A nanobody against the flagellar export chaperone FliS

The surface this nanobody covers on FliS, a flagellar export chaperone from Rickettsiales, is mostly helical. Acidic and basic side chains lie among exposed hydrophobic ones, so a binder meets several kinds of chemistry in one patch.

The target sequence: MNPLEKYKSTTAYTSSTQNQLIFIFDEILKLLYSAKKAMNEKNQESKFRILSRIIEVLYTLKMGVNQDFNQSSNQTIDIFYGATIYKLENINIKGEDPEELKPIIDAISEIRQALIKEVA

The starting nanobody, 115 residues long: QVQLQESGGGLVQAGGSLRLSCAASGSIFGGRTMTWYRQAPGKQREWVATMFRNGYVGYASSVEGRFTLSRDNAKNTVYLQMNSLKPEDTAVYYCNLQTPLNDYWGQGTQVTVSS

Backbone model:
Amino acid sequence: MNPLEKYKSTTAYTSSTQNQLIFIFDEILKLLYSAKKAMNEKNQESKFRILSRIIEVLYTLKMGVNQDFNQSSNQTIDIFYGATIYKLENINIKGEDPEELKPIIDAISEIRQALIKEVA
Amino acid sequence: QVQLQESGGGLVQAGGSLRLSCAASGSIFGGRTMTWYRQAPGKQREWVATMFRNGYVGYASSVEGRFTLSRDNAKNTVYLQMNSLKPEDTAVYYCNLQTPLNDYWGQGTQVTVSS
């Protein structure tokens, strides 16, 4: 089972879930850097496909959080996923400056590092 | 497994209209991001329009104002209404469905706009 499928099947935050999120965030970061490269090269098809994939990954993560919405940390991450999706949709449709991805890269990196510290 | 089928292409005079359909078969997680691309002979495939899961829609500048993308989630189908067609709209039109792990392509439908 790939990490995204495992994430969807768990209903509680555990060290196994946190390791799966770390892996997924690593993949999102790789895709974000690839999208930045595609934008630098003015490769519009690659940009549209890569950003759309990231958006679909984020939707899947957001759906997993909604299963236990009563926790305040789940509300915060749910809002983050929604805001990030909205920004990426706008960059996908209208964005021409690859630096528009930097705040998203920084935010994802920050959360990933916080998850790594929790597992350690 | 997802399969996509485009339909609605054909021959039309400049200034005319066509409506393309892209039907998704199989179990899909409703309302996924669906994109239309087109490819004219000897040219690179180009983006036409995207509808995101939340209903937000974007269009290429070359088609904005002339093409309208809509969705019927009960039928797992997106529609591309193409008005005021020009000869440069002549292409094979492909629909694409994006998931976290894969993207899926239809076989395409030919649109030919005569002057």

All structures and outcomes here come from computation, with nothing measured in an experiment. Residues are numbered sequentially along each chain, not by an antibody scheme.

At the start, the binder's CDR1 loop contacts target E56, CDR2 reaches target E89 and I93, and CDR3 lies along the target helix from R49 to V57. The framework meets target E45 and F48. A script chooses the substitutions, building each mutant on the running best.

After F52Q, predicted binding improves. The CDR2 phenylalanine rested against target I55, E89, N92 and I93. Glutamine stays against E89 and I93 and adds hydrogen bonds to N92 and the E89 backbone, suggesting that an amide suits this partly polar spot. Although binder T33 loses its hydrogen bonds to target E56, F52Q is carried forward.

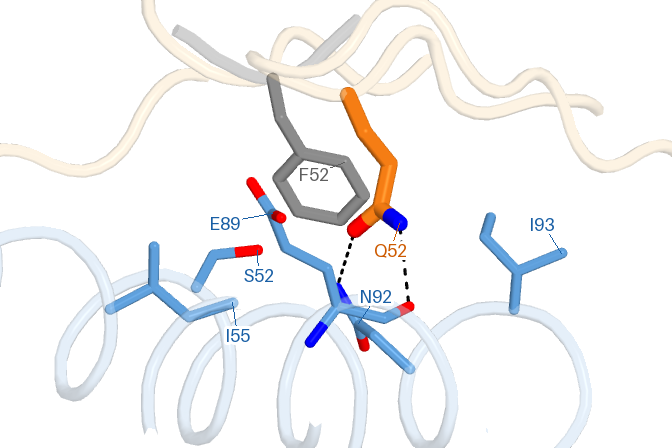
F52Q, with the old side chain in gray, the new one in orange, and target residues including E89, N92 and I93 in blue. In every panel, a dashed line is a polar contact in that particular model; the text goes by what most predictions agree on, which may be fewer bonds.

For the T33L+T99V mutant, the interface is predicted to bind far worse. Binder T33 in CDR1 only grazed target S52 and E56, while T99 in CDR3 grazed target R53 and E56. The mutant cannot be placed reliably on FliS. Hydrophobic replacements may suit these polar surroundings poorly, but neither can be blamed individually.

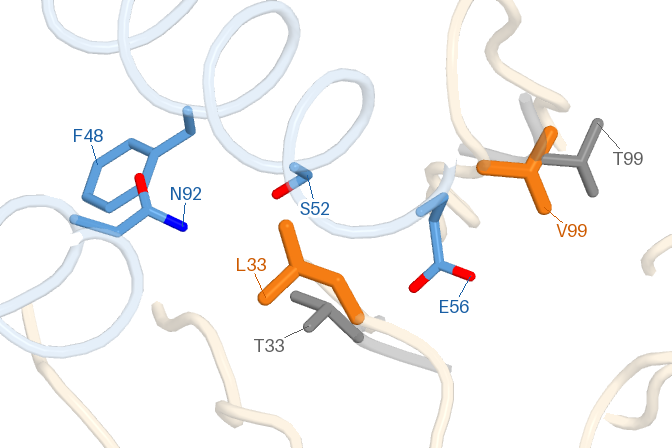
T33L+T99V laid onto the earlier design's pose, with target F48, S52, E56 and N92.

The R32K+Q98N mutant, set against the running best, is a much weaker binder in the prediction. Binder R32 formed a salt bridge with target E56, and Q98 lay against target R49, S52 and R53. Both substitutions keep similar chemistry with less reach, which might matter, though there is no trustworthy pose to check.

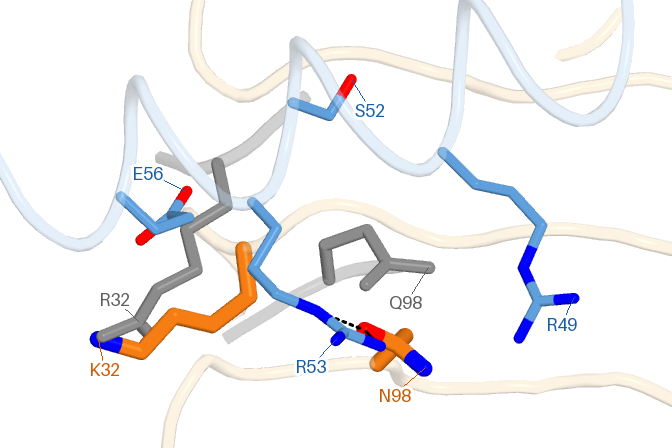
R32K+Q98N beside target R49, S52, R53 and E56.

If T33R+R53H is introduced, binding is expected to improve. Where threonine hardly reached the target, binder R33 lies along S52, I55 and E56, hydrogen bonds to S52 and forms a salt bridge with E89. A long, positive side chain seems well matched to this space between acidic residues. In CDR2, H53 trades the old arginine's salt bridge with target E56 for a hydrogen bond and stays against target Y59. Both substitutions are kept and share the credit.

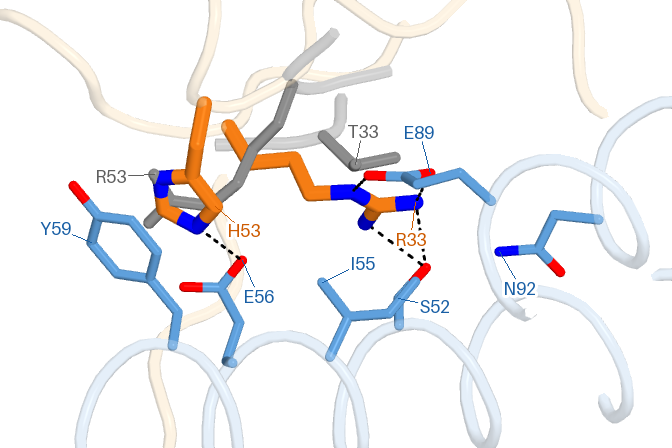
T33R+R53H among target S52, I55, E56, Y59 and E89.

Carrying D103N, the nanobody is predicted to be a far weaker binder than the running best. This CDR3 aspartate formed a salt bridge with target R49, and the mutant has no dependable pose. Asparagine is nearly the same size but neutral, which points to the charge as the important feature.

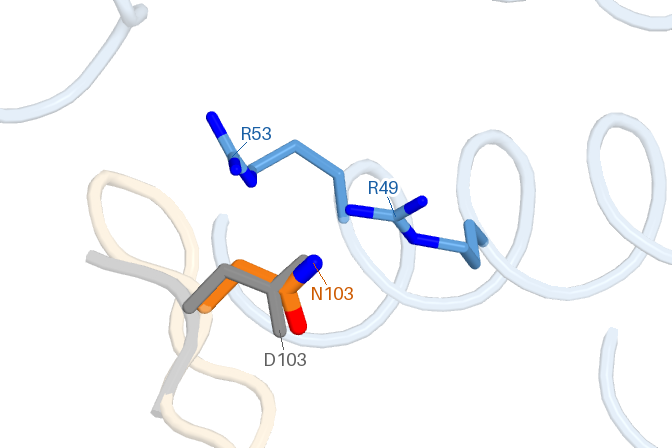
D103N overlaid on the earlier design's pose, near target R49 and R53.

The R32M+L101G mutant's modelled engagement with FliS fades sharply. Methionine cannot keep binder R32's salt bridge to target E56, and glycine removes the CDR3 side chain that touched target N2, perhaps loosening the loop too. With no reliable complex to inspect, the cause stays open.

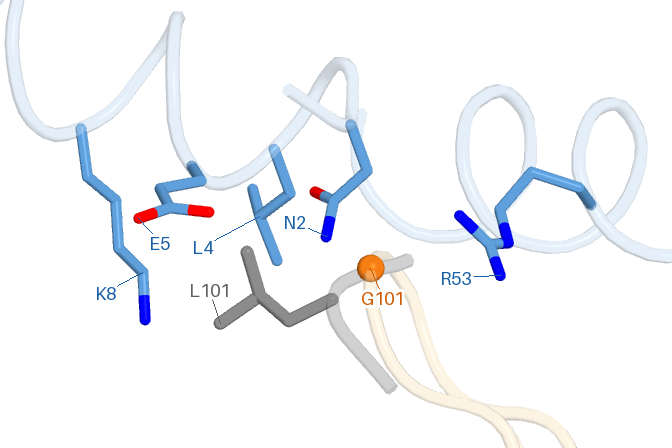
L101G placed on the earlier design's pose, with target N2, L4 and R53.

After R32S+Q98M, computed binding improves. Binder S32 gives up the salt bridge to target E56 and makes no lasting contact, so that bridge is dispensable here. Binder Q98 touched target S52 and R53 and hydrogen bonded to the R49 backbone. Methionine instead stretches across R49, S52, R53 and E56, plausibly fitting against the carbon portions of their side chains. Binder T99 and N102 also gain backbone hydrogen bonds with target R53. This mutant becomes the running best.

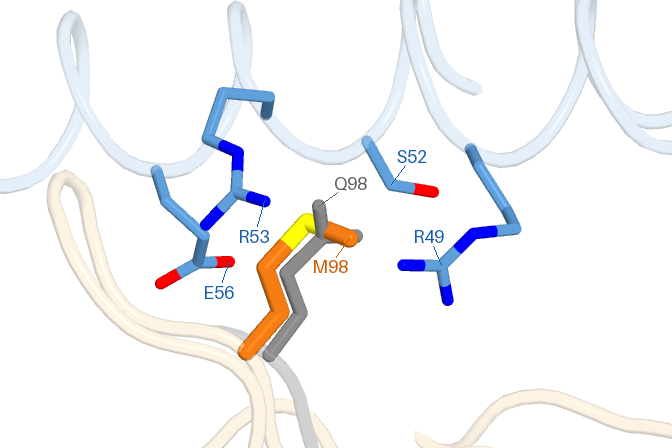
Q98M alongside target R49, S52, R53 and E56.

For M98L+D103E, the interface is predicted to bind far worse, and no convincing pose emerges. Branched leucine may not follow the target helix from R49 to E56 as methionine did. Glutamate keeps the charge that paired binder D103 with target R49, but its extra length could misplace it. Either or both could be responsible.

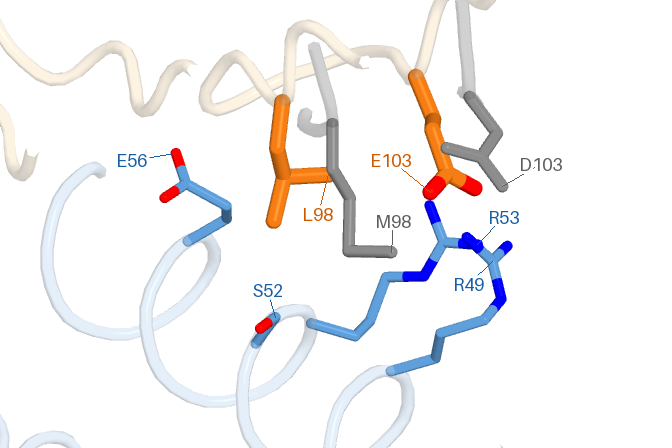
M98L+D103E superimposed on the earlier design's pose, with target R49, S52, R53 and E56.

The Y59P+P100K mutant is a much weaker predicted binder than the running best. Binder Y59 only brushed target I93, while P100 sat against target E56 and V57. The mutant's placement is uncertain. Adding a proline to CDR2 and removing one from CDR3 could reshape either loop, and lysine's charge may be unwelcome.

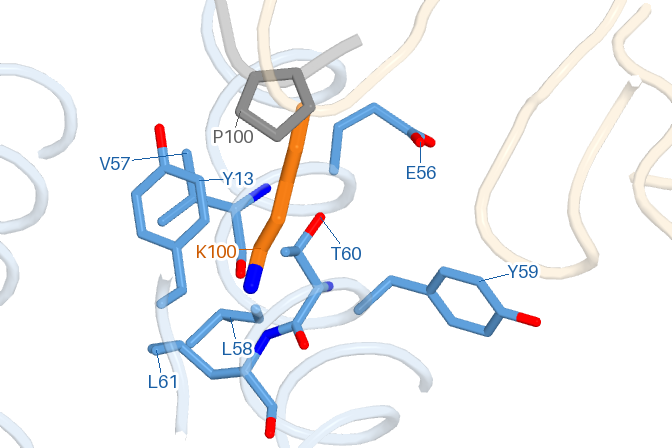
P100K laid onto the earlier design's pose, near target Y13, E56, V57 and T60.

If T50S+G58S is introduced into CDR2, binding is expected to weaken. Binder T50 and G58 had only marginal contact with target F48 and I93, respectively, and the serines touch those residues more fully. Elsewhere, binder R33 loses its hydrogen bond to target S52 and its contact with I55, and binder H53 loses its hydrogen bond to target E56. These losses may outweigh the gains, which include a salt bridge from R33 to target E56.

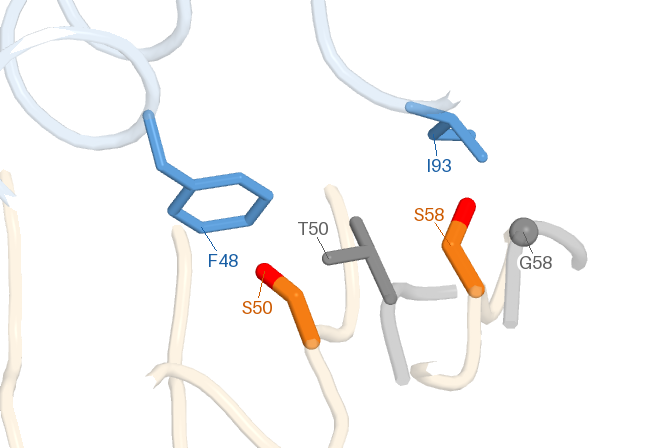
T50S+G58S next to target F48 and I93.

Carrying G58S+P100E, the nanobody is predicted to bind far more weakly. Binder S58 again meets target I93. E100 keeps proline's contacts with target E56 and V57, adds L4 and forms a salt bridge with K8. Binder T35 and M98 lose touch with target F48 and E56, respectively, but the contacts do not readily explain so large a drop.

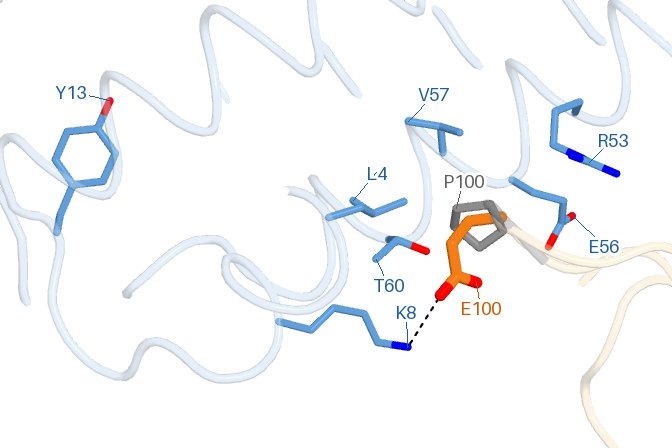
P100E with target L4, K8, E56 and V57.

The T50W mutant's computed engagement falls steeply. Tryptophan presses against target F48 and I93, where threonine only skimmed F48, while binder R33 loses contact with target I55. An aromatic ring looks a natural partner for this hydrophobic patch, but it may disturb the neighboring arginine's fit.

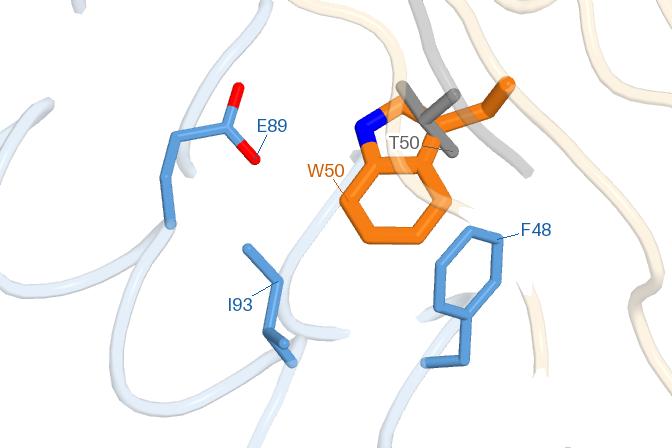
T50W beside target F48, E89 and I93.

After D103T, predicted binding deteriorates greatly, leaving no credible pose. Threonine, like asparagine earlier, cannot replace the salt bridge to target R49. A side chain that is merely polar appears insufficient here.

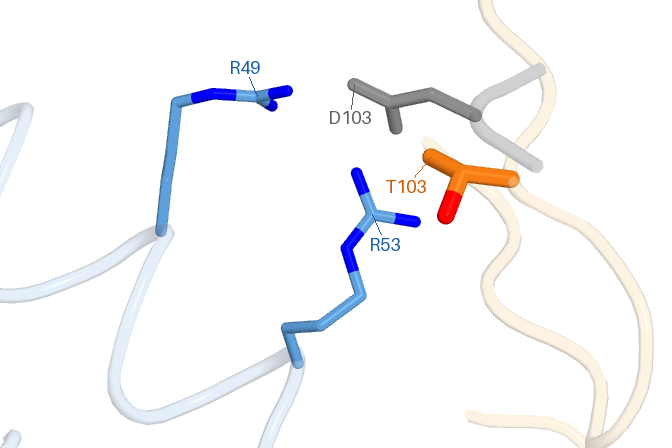
D103T overlaid on the earlier design's pose, with target R49 and R53.

For T99N+L101H, the modelled interface binds far worse. Binder T99 made a backbone hydrogen bond with target R53, which L101 scarcely touched. Neither contact obviously demands the original side chain, and the mutant cannot be positioned with confidence, so the loss remains unexplained.

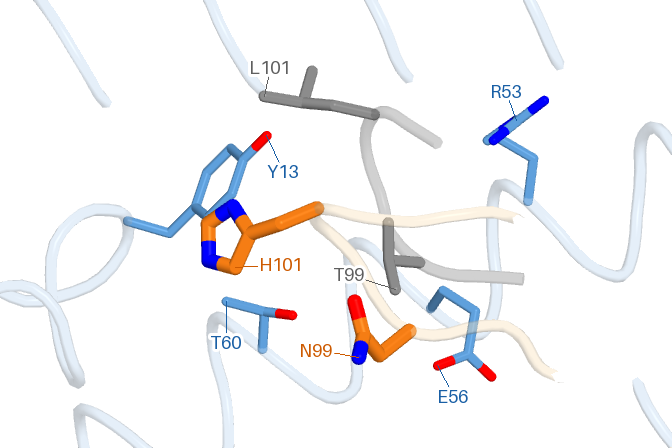
T99N+L101H placed on the earlier design's pose, near target Y13, R53, E56 and T60.

The P100T+L101T mutant, set against the running best, is predicted to be a roughly equivalent binder. T100 preserves proline's contacts with target E56 and V57, and T101 grazes target R53 as leucine did. Binder W105 gains contact with target R49 while M98 loses target E56. Proline and leucine thus seem replaceable, but the running best stays unchanged.

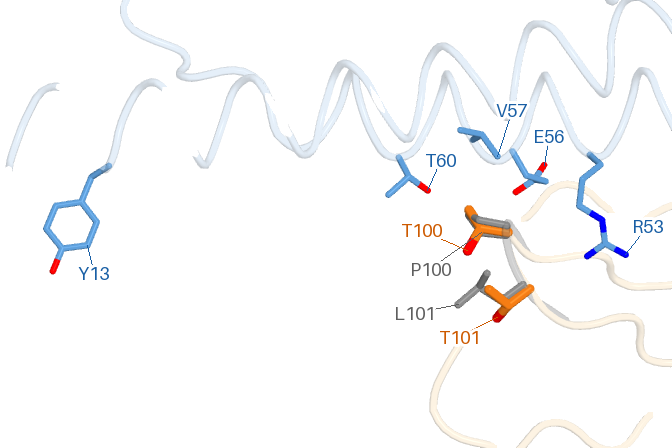
P100T+L101T beside target R53, E56 and V57.

If T35V+T50R is introduced, binding is expected to weaken greatly. Valine keeps binder T35's contact with target F48, and R50 leans more fully on F48 and forms a salt bridge with target E89. Binder R33 gains a salt bridge to target E56 but loses I55, as in the other position 50 mutants. That recurring loss hints that T50 helps keep R33 seated.

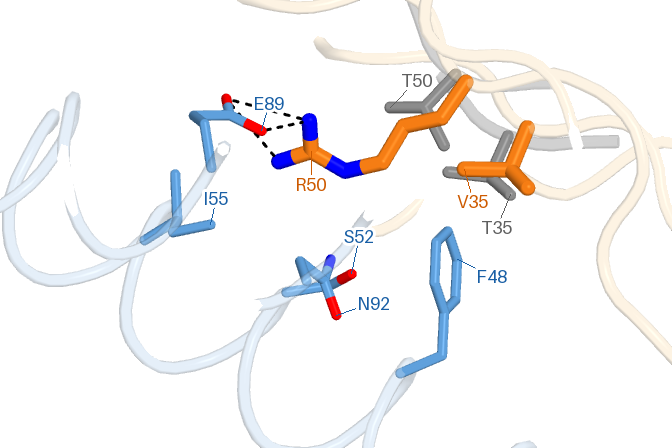
T35V+T50R among target F48, S52, I55 and E89.

Carrying G31I+T99K, the nanobody is predicted to bind about as well as the running best. In CDR1, glycine had no stable contact and isoleucine only just reaches target Y59. Binder K99 retains the backbone hydrogen bond with target R53, consistent with that bond not requiring threonine. The pair is not carried forward.

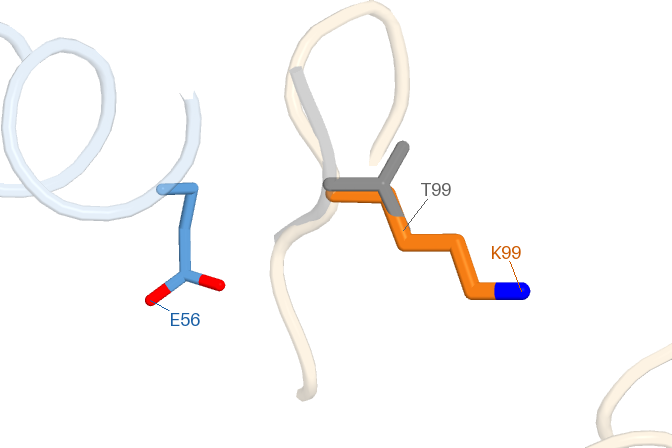
T99K near target E56.

The best design overall combines R32S+T33R+F52Q+R53H+Q98M. Its interface is modelled with confidence, and it is predicted to bind far better than the starting nanobody.

Its sequence: QVQLQESGGGLVQAGGSLRLSCAASGSIFGGSRMTWYRQAPGKQREWVATMQHNGYVGYASSVEGRFTLSRDNAKNTVYLQMNSLKPEDTAVYYCNLMTPLNDYWGQGTQVTVSS

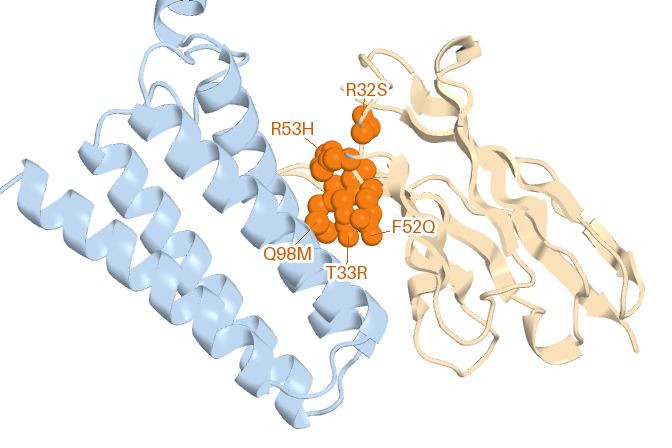
The whole final complex, with FliS in pale blue, the nanobody in pale orange and side chains that differ from the start as orange spheres.

The predictions favor a binder that pairs with selected charges on FliS and lies closely along its helix. The clearest case is aspartate at binder position 103, opposite target R49. Arginine at 33, reaching target S52 and E89, and flexible methionine at 98, spanning target R49 to E56, are also favored, although each arrived with a partner substitution. In CDR2, the preference is for polar glutamine at 52 beside target E89, with histidine at 53 against target E56 and Y59. Binder T35, Y37 and W47 cover target F48, binder R45 pairs with target E45, and CDR3 holds target R53 through backbone hydrogen bonds.

The predictions argue against neutralizing binder D103 or replacing T50, especially with something bulky. At position 100, compact proline or threonine is tolerated, whereas the paired substitutions that put a charge there fare badly. Extra contacts alone are a poor guide: several mutants add packing or a salt bridge and are still predicted to bind much worse.